Engineer: An arginine at the end of a helix sits in the middle of this site, between the heavy and light chains of an antibody Fv. The target is a putative Se/S carrier protein-like domain-containing protein from Clostridia.

Target: MEKYYLITFENSSGAMKTERYLKAQNFRLAVMPTPTYITKSCGISIRVEEEQGEKVKQLLERGETIYKNLYKKEENEMRKIL

Starting Fv: VH: EVQLQESGTELVKPGASVKISCKASGYTSTSYATHWVKQRPEQGLEWIGYISLSTGNAKYNEKFKVKATLTADQSSSTAYMQLNSLTSEDSAVYFCKRIGKNADYRDYWGQGTTLTVSS VL: DIELTQSPSSLSASLGGKVTITCKASQDVGVWFGWYQHKPGKGPRLLIHYSGELIPGIPSRFRGSGSGRDYSFSISNLEGGDIATYYCLQSKGDFTFGGGTKLEIK

Structure prediction before any mutation:
């Protein structure tokens, strides 16, 4: 099972700004639909790989860019970190 | 609209402690950090640290790690900074700051708390 | 820590003129660079982030540019309301501010 981090957003405008921010930091990222078990609505999320997760967590936690939540995927579990 | 209200001006004696508050009003998620900044007239702006209201985690500028203690009350959307063992070097204006809740990255600053440490 | 060397420390200019302020970082800070305006009795106001992106509501006569270690900020068509101290900020690491530039308009 892959391990990764998932950033969720209130709206697509926030997702686009955070995608731009993270690309400027040279993060490897993938834009993907938010899994329905996280939210009932259609949404856009950003996936970053596990090795980048702590750096992303630090940037989000200190308020550098917009996000709703940060999750960590481990095996069969999606755990809210932020 | 988000507004940050700091506690008012403080006049304190050397050696005392003070606790400055920063309360956010308006609809605000707890996903945002509150940053603290020290301003002295001839020395400009210095970053003290931040605290996450959602996790309670704080990070400090090493210069302030012993001087300042950051805490938060998530239910009241209030961040606190305690300054200990006050000296004249601590006389300054202290600002709190947060990023706003919209996607335009606008930040919001408190009005400033003037601390005067005098004998 | 990442140091910012801001120049000049003070400026005097005429209404309608243009000024340029520079800031040099001790290491590469990329786009994590911004500019603040600070007037006495008020909190600082963010003007520019991501090196050159204007915050919504800020007039386009304010400009920022730069990358790597070398950043500049300019104000054209100066108005009396531009009298302030201006600070650069890097946010790649623990936040640091430049020393500031006091702007006076004669």
């Amino acid at each position: 099972m892959e391990k990764y981090y998932l950033i969720t957003f209130e709206n697509s405008s926030g997702a686009m700004k955070t995608e731009r921010y993270l690309k400027a930091q040279n993060f490897r990222l993938a834009v993907m639909p938010t899994p329905t078990y996280i939210t009932k609505s259609c949404g856009i999320s950003i996936r970053v790989e596990e090795e980048q997760g702590e750096k992303v967590k630090q940037l989000l936690e200190r308020g550098e860019t917009i996000y709703k939540n940060l999750y960590k995927k481990e095996e069969n579990e999606m755990r809210k970190i932020l | 609209e988000v507004q940050l209200q700091e506690s008012g001006t403080e006049l304190v004696k050397p050696g005392a402690s003070v606790k400055i508050s920063c309360k956010a009003s308006g609809y605000t998620s707890t996903s945002y950090a509150t940053h603290w900044v020290k301003q002295r007239p001839e020395q400009g702006l210095e970053w003290i640290g931040y605290i996450s209201l959602s996790t309670g985690n704080a990070k400090y500028n090493e210069k302030f790690k012993v001087k300042a203690t950051l805490t938060a009350d998530q239910s009241s959307s209030t961040a606190y900074m305690q300054l200990n063992s006050l000296t004249s070097e601590d006389s300054a204006v202290y600002f709190c700051k947060r990023i706003g809740k919209n996607a335009d990255y606008r930040d919001y600053w408190g009005q400033g708390t003037t601390l005067t440490v005098s004998s | 820590d990442i140091e910012l060397t801001q120049s000049p420390s003070s400026l005097s200019a005429s209404l309608g003129g243009k000024v340029t302020i520079t800031c040099k970082a001790s290491q590469d800070v990329g786009v994590w660079f911004g500019w603040y305006q600070h007037k006495p009795g008020k909190g600082p106001r963010l003007l520019i982030h991501y090196s050159g992106e204007l915050i919504p509501g800020i007039p386009s006569r304010f400009r920022g540019s730069g990358s790597g270690r070398d950043y500049s900020f300019s104000i054209s068509n100066l108005e009396g309301g531009d009298i302030a101290t201006y600070y650069c900020l890097q946010s790649k690491g623990d936040f640091t501010f430049g020393g500031g530039t006091k702007l006076e308009i004669k």

How do they meet?

Analyst: Every structure and outcome here is computed, with no binding measurements involved. Binder residues carry HC or LC, unlabelled residues are the target's, and numbering runs sequentially along each chain. Your arginine, R62, lies against HC A33, HC H35, HC Y50 and LC F95, and hydrogen bonds to the CDR-L3 backbone. CDR-H2 meets its neighbor E61, while CDR-H3 reaches K17 and the loop from G63 to I66.

Engineer: What does HC I99Y do?

Analyst: It is predicted to stabilize the complex greatly, and it enters the working design. At this CDR-H3 position, isoleucine rests on G63, whereas tyrosine also covers E64. HC N102 gains contact with E10, and LC F95 leaves E64. Glycine leaves the loop's backbone exposed, which probably suits a broad, flat ring.

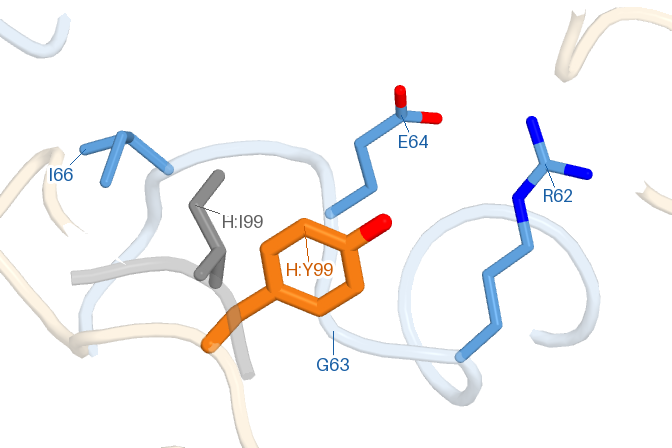
HC I99Y near R62, G63 and E64, with the old side chain gray, the new one orange and target residues blue. Here and below, any dashes link polar atoms that lie close in one sampled model; the text counts only contacts that most of the models share.

Engineer: And HC K101L, in the same loop?

Analyst: That is predicted to destabilize the complex severely, so lysine stays. It only grazes Y67 and K68, and leucine does no more at I66. The binder shifts, separating HC N57 from E61, HC N102 from E10 and HC Y105 from I66. Lysine may matter more for the loop's placement than for direct contact.

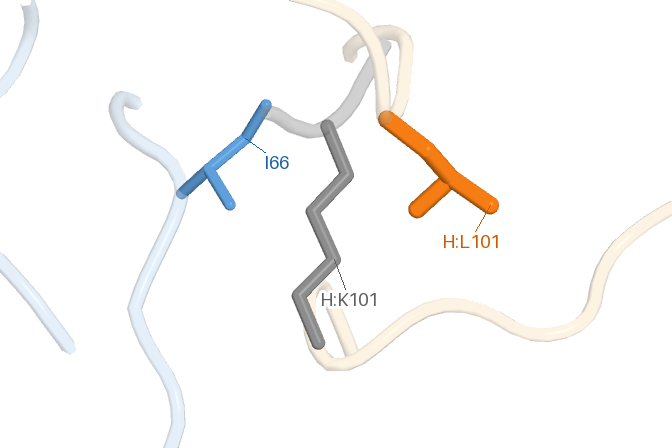
HC K101L beside I66, with the old binder overlaid on the new pose.

Engineer: What about HC S31N + HC K101L + HC N102G?

Analyst: A large destabilization is predicted. In CDR-H1, asparagine hydrogen bonds to the K68 backbone, where serine merely brushed G63. But leucine still hardly reaches I66, glycine gives up the E10 contact, and HC N57 leaves E61 as the binder moves.

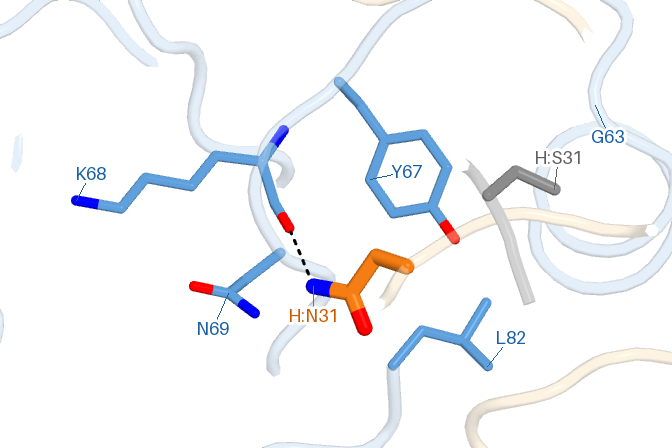
HC S31N with G63, Y67 and K68.

Engineer: Suppose the step is HC S31N + HC K101L + LC G93S.

Analyst: This too is predicted to destabilize the complex strongly. Asparagine bonds to the backbones of Y67 and K68, and leucine settles against I66, while the CDR-L3 serine loses glycine's faint touch on R62. The binder shifts, losing packing on E61 and E10. New hydrogen bonds evidently need not repay losses elsewhere.

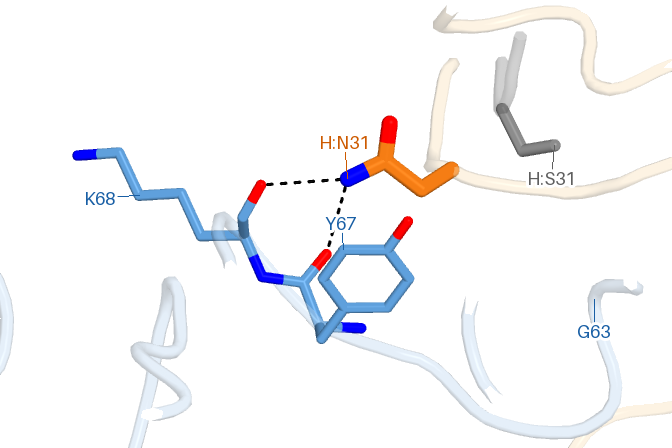
HC S31N shown against G63, Y67 and K68.

Engineer: How does HC S54K + HC Y105L + LC G93S fare?

Analyst: It is predicted to stabilize the complex, and all three substitutions join the working design. In CDR-H2, HC S54 had no lasting contact, but the longer lysine lies along Y67 and bonds to the K68 backbone. In CDR-H3, leucine meets Y21 and E64, replacing tyrosine's contacts with K17 and I66. LC S93 makes no stable contact.

The binder repositions, giving up three CDR-H2 residues' hold on E61, while HC S31 bonds to the G63 backbone and HC N102 to K17. No single substitution can be credited.

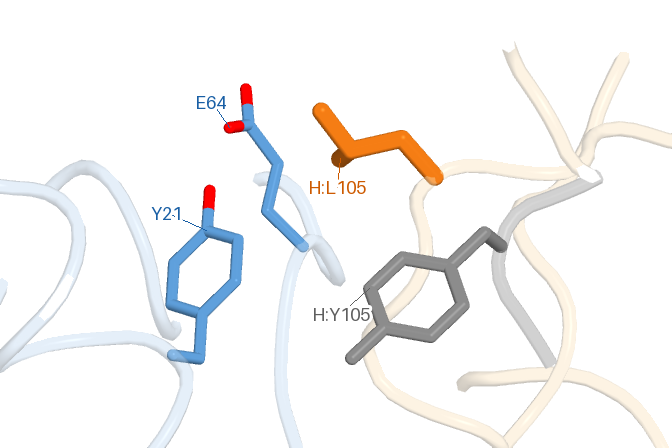
HC Y105L near Y21 and E64, with the old binder overlaid on the new pose.

Engineer: What happens with HC H35W + HC Y50V + LC S91D?

Analyst: The set is predicted to destabilize the complex sharply. All three original residues engage R62: histidine bonds to its backbone, tyrosine lies against it, and serine's backbone bonds to it. The variant has no reliable modelled placement, so disruption of that pocket is only an inference.

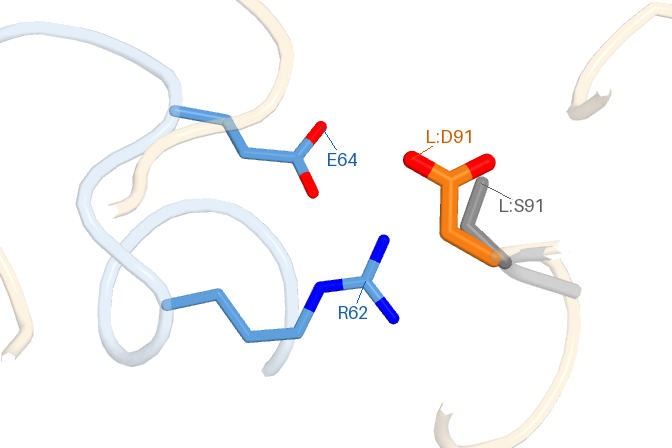
LC S91D near R62 and E64, with the variant overlaid on the earlier pose.

Engineer: And HC Y50L + HC Y99P + HC A103V?

Analyst: The prediction is a large loss of stability, again without a trustworthy arrangement. Two rings flanking R62 disappear, and proline constrains the CDR-H3 backbone. Valine might also crowd the spot where alanine fits against K17, Y21 and T65, but these effects cannot be separated.

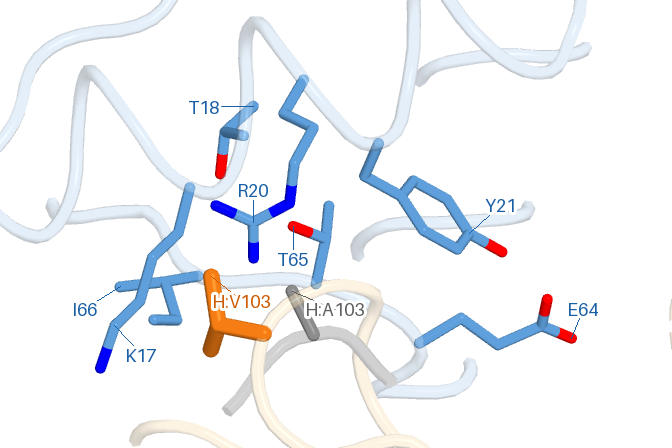
HC A103V near K17, Y21 and T65, with the variant overlaid on the earlier pose.

Engineer: What comes of HC S31N + HC L105F + LC F95L?

Analyst: Together they are predicted to destabilize the complex greatly. Asparagine trades serine's G63 backbone bond for one to the Y67 backbone. HC F105 keeps Y21 but loses E64, while LC L95 still contacts R62. HC N57 regains its E61 bond, and HC N102 releases K17. A looser fit over G63 and E64 may contribute.

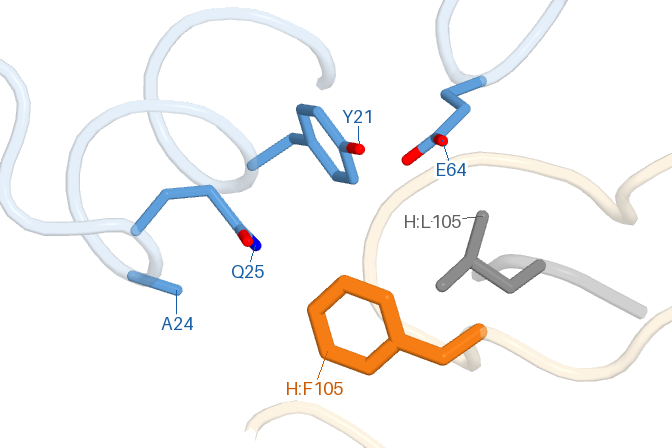
HC L105F with Y21, A24, Q25 and E64.

Engineer: How does HC K101L behave in the current working design?

Analyst: It is predicted to destabilize the complex, by a smaller margin than before. Lysine skims K17 and I66, whereas leucine sits against T65 and I66. Hydrogen bonds to E61 and E64 appear, but HC N102 loses K17, HC A103 loses T65 and HC L105 loses Y21. Leucine's packing seems to come at its neighbors' expense.

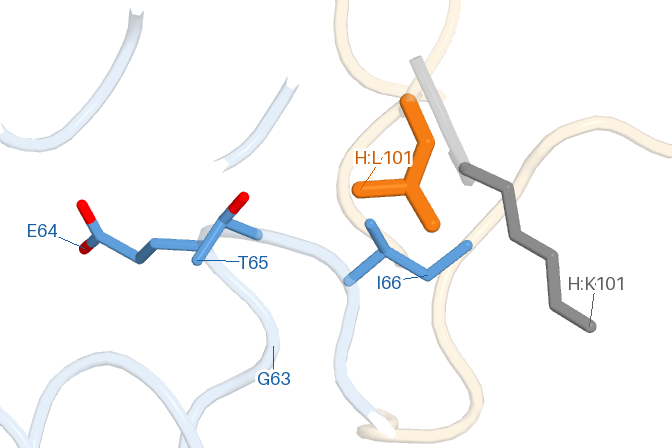
HC K101L beside G63, E64, T65 and I66.

Engineer: What about HC K54G + HC L105I + LC D94T?

Analyst: Strong destabilization is predicted. Glycine cannot replace lysine's reach to Y67 and K68, and isoleucine meets T65 and I66 instead of Y21 and E64. Threonine loses aspartate's marginal contacts with Q58 and R62. The shifted binder gains contacts at Y67 and E64 through other residues, but sheds its bonds to G63 and K17.

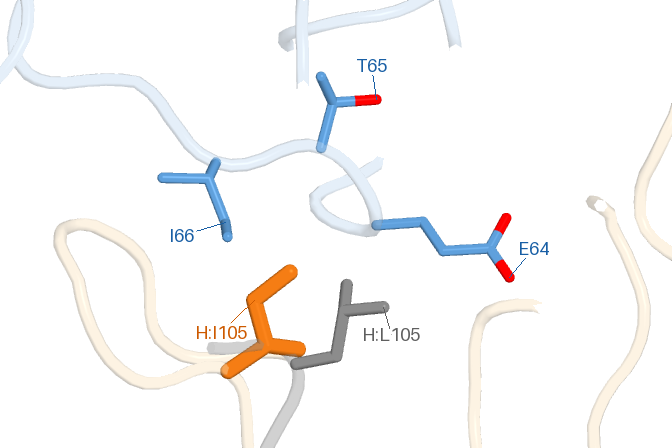
HC L105I near E64, T65 and I66, with the old binder overlaid on the new pose.

Engineer: What is the effect of HC Y50D?

Analyst: On its own, it is predicted to destabilize the complex severely. The CDR-H2 tyrosine covered E61 and R62, and aspartate instead forms a salt bridge with R62. The binder moves and gains bonds to E61 and the R62 backbone, yet HC H35 and HC S31 lose their bonds to the target backbone. The ring's shape apparently matters more here than a complementary charge, which is costly to strip of water.

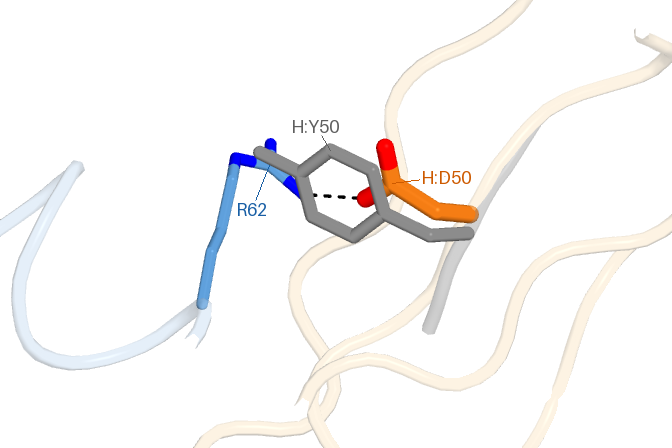
HC Y50D beside R62, with the old binder overlaid on the new pose.

Engineer: And HC N57I + HC Y99F + LC K92R?

Analyst: This step is predicted to destabilize the complex greatly. Isoleucine, like asparagine, scarcely meets E61, and arginine preserves the backbone bond to K55. Phenylalanine keeps G63 and E64 but loses R62, and CDR-H3 loses contacts with K17 and T65. Tyrosine's hydroxyl may matter, though it is not tested alone.

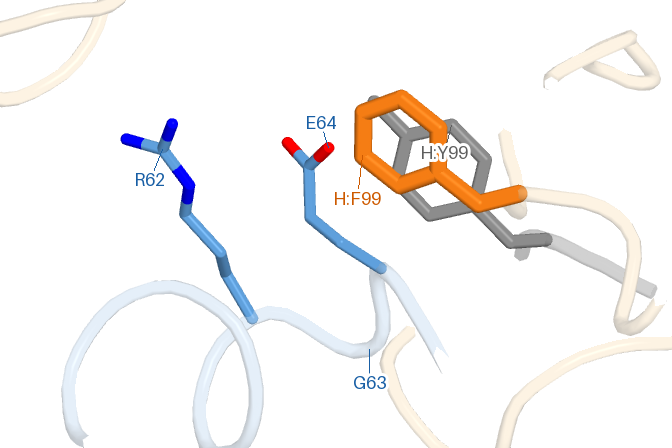
HC Y99F with R62, G63 and E64.

Engineer: Where does HC Y50S + HC N102G + LC S91G lead?

Analyst: To a large predicted destabilization. It removes the ring on E61 and R62 and the side chain bonding to K17, and may loosen the CDR-L3 backbone that holds K55 and R62. The variant's placement is too uncertain to describe new contacts.

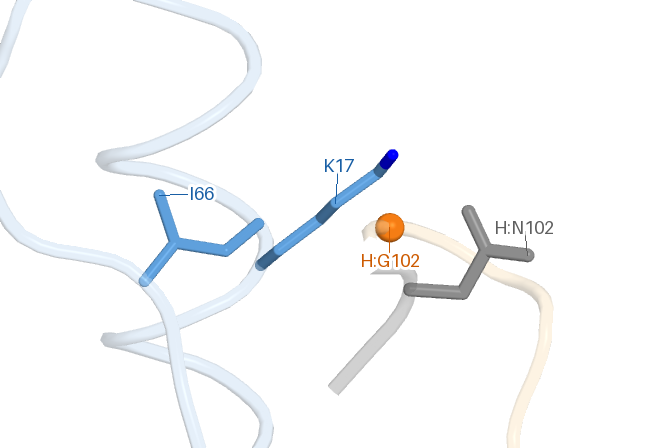
HC N102G near K17 and I66, with the variant overlaid on the earlier pose.

Engineer: How about HC S31V + HC N57A + LC F95L?

Analyst: These are predicted to destabilize the complex sharply. Valine touches G63 and I66 but lacks the hydroxyl for serine's bond to G63. Alanine remains peripheral to E61, and leucine hardly reaches R62, where phenylalanine packed. LC D94 gains a backbone bond to R62, while HC L105 leaves E64. Poorer enclosure of this stretch is a plausible cause.

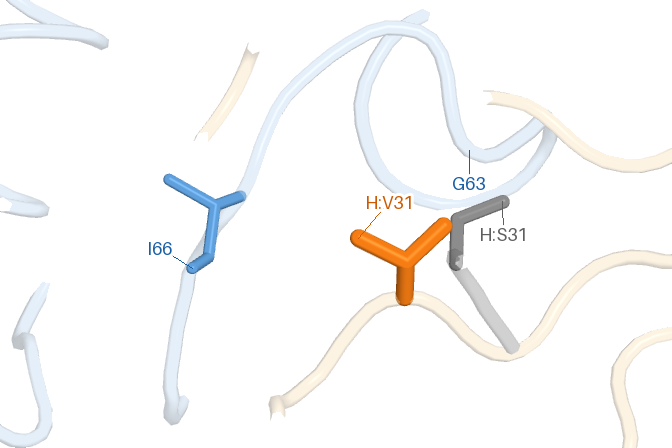
HC S31V beside G63 and I66.

Engineer: What does HC L53F do?

Analyst: It is predicted to destabilize the complex strongly. Neither side chain at this CDR-H2 position holds the target, so direct contacts do not explain it. HC S31 loses G63, and HC A103 moves from K17 to R20, suggesting that the added bulk disturbs the loops indirectly.

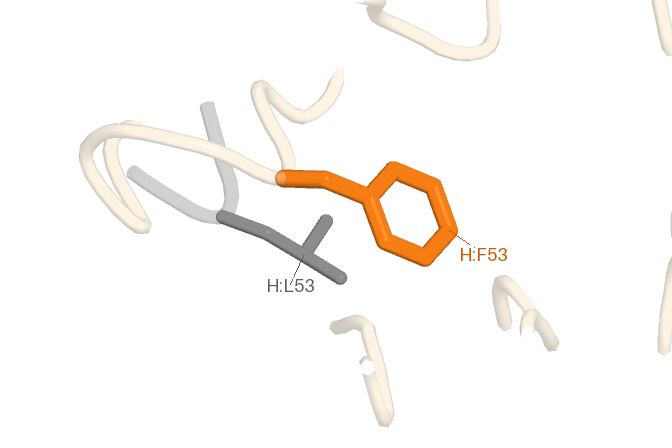
HC L53F, with no target residue near enough to draw.

Engineer: And HC R106F + LC S91G + LC K92Y?

Analyst: The complex is predicted to be greatly destabilized. Neither arginine nor phenylalanine at that CDR-H3 position engages the target. LC G91 keeps the backbone bond to R62 but drops K55, while LC Y92 retains its own K55 bond. Bonds to E61 and E64 appear as those to G63 and K17 vanish, apparently a poor exchange.

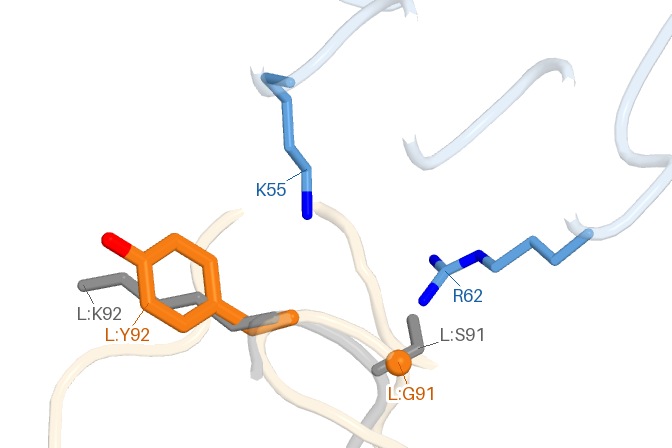
LC S91G + LC K92Y with K55 and R62.

Engineer: Which design comes out best overall?

Analyst: The one carrying HC S54K + HC I99Y + HC Y105L + LC G93S. These are predicted to stabilize the complex greatly relative to the start, with moderate confidence in the modelled interface.

Its sequence: VH: EVQLQESGTELVKPGASVKISCKASGYTSTSYATHWVKQRPEQGLEWIGYISLKTGNAKYNEKFKVKATLTADQSSSTAYMQLNSLTSEDSAVYFCKRYGKNADLRDYWGQGTTLTVSS VL: DIELTQSPSSLSASLGGKVTITCKASQDVGVWFGWYQHKPGKGPRLLIHYSGELIPGIPSRFRGSGSGRDYSFSISNLEGGDIATYYCLQSKSDFTFGGGTKLEIK

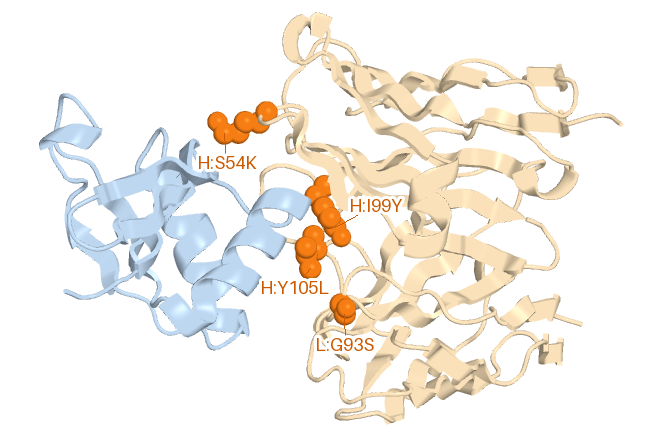
The final complex, with the target pale blue, the binder pale orange and substituted side chains as orange spheres.

Engineer: So what does this target want from a binder?

Analyst: The predictions favor enclosing R62 with the rings of HC H35, HC Y50, HC Y99 and LC F95, supported by CDR-L3 backbone bonds to K55 and R62. The two tyrosines have the clearest evidence, from single substitutions.

Around that center, they favor a small polar HC S31 at G63, a long HC K54 reaching Y67 and K68, HC N102 bonding to K17, and compact HC A103 and aliphatic HC L105 against Y21, though these preferences rest on combined substitutions. LC W32 and LC Y50 add aromatic contacts around Q25 but are never varied.

They disfavor trading the HC Y50 ring for an acid, placing leucine at HC K101, or enlarging HC L53 to phenylalanine. A new salt bridge or hydrophobic contact is not expected to help when it displaces the contacts around it.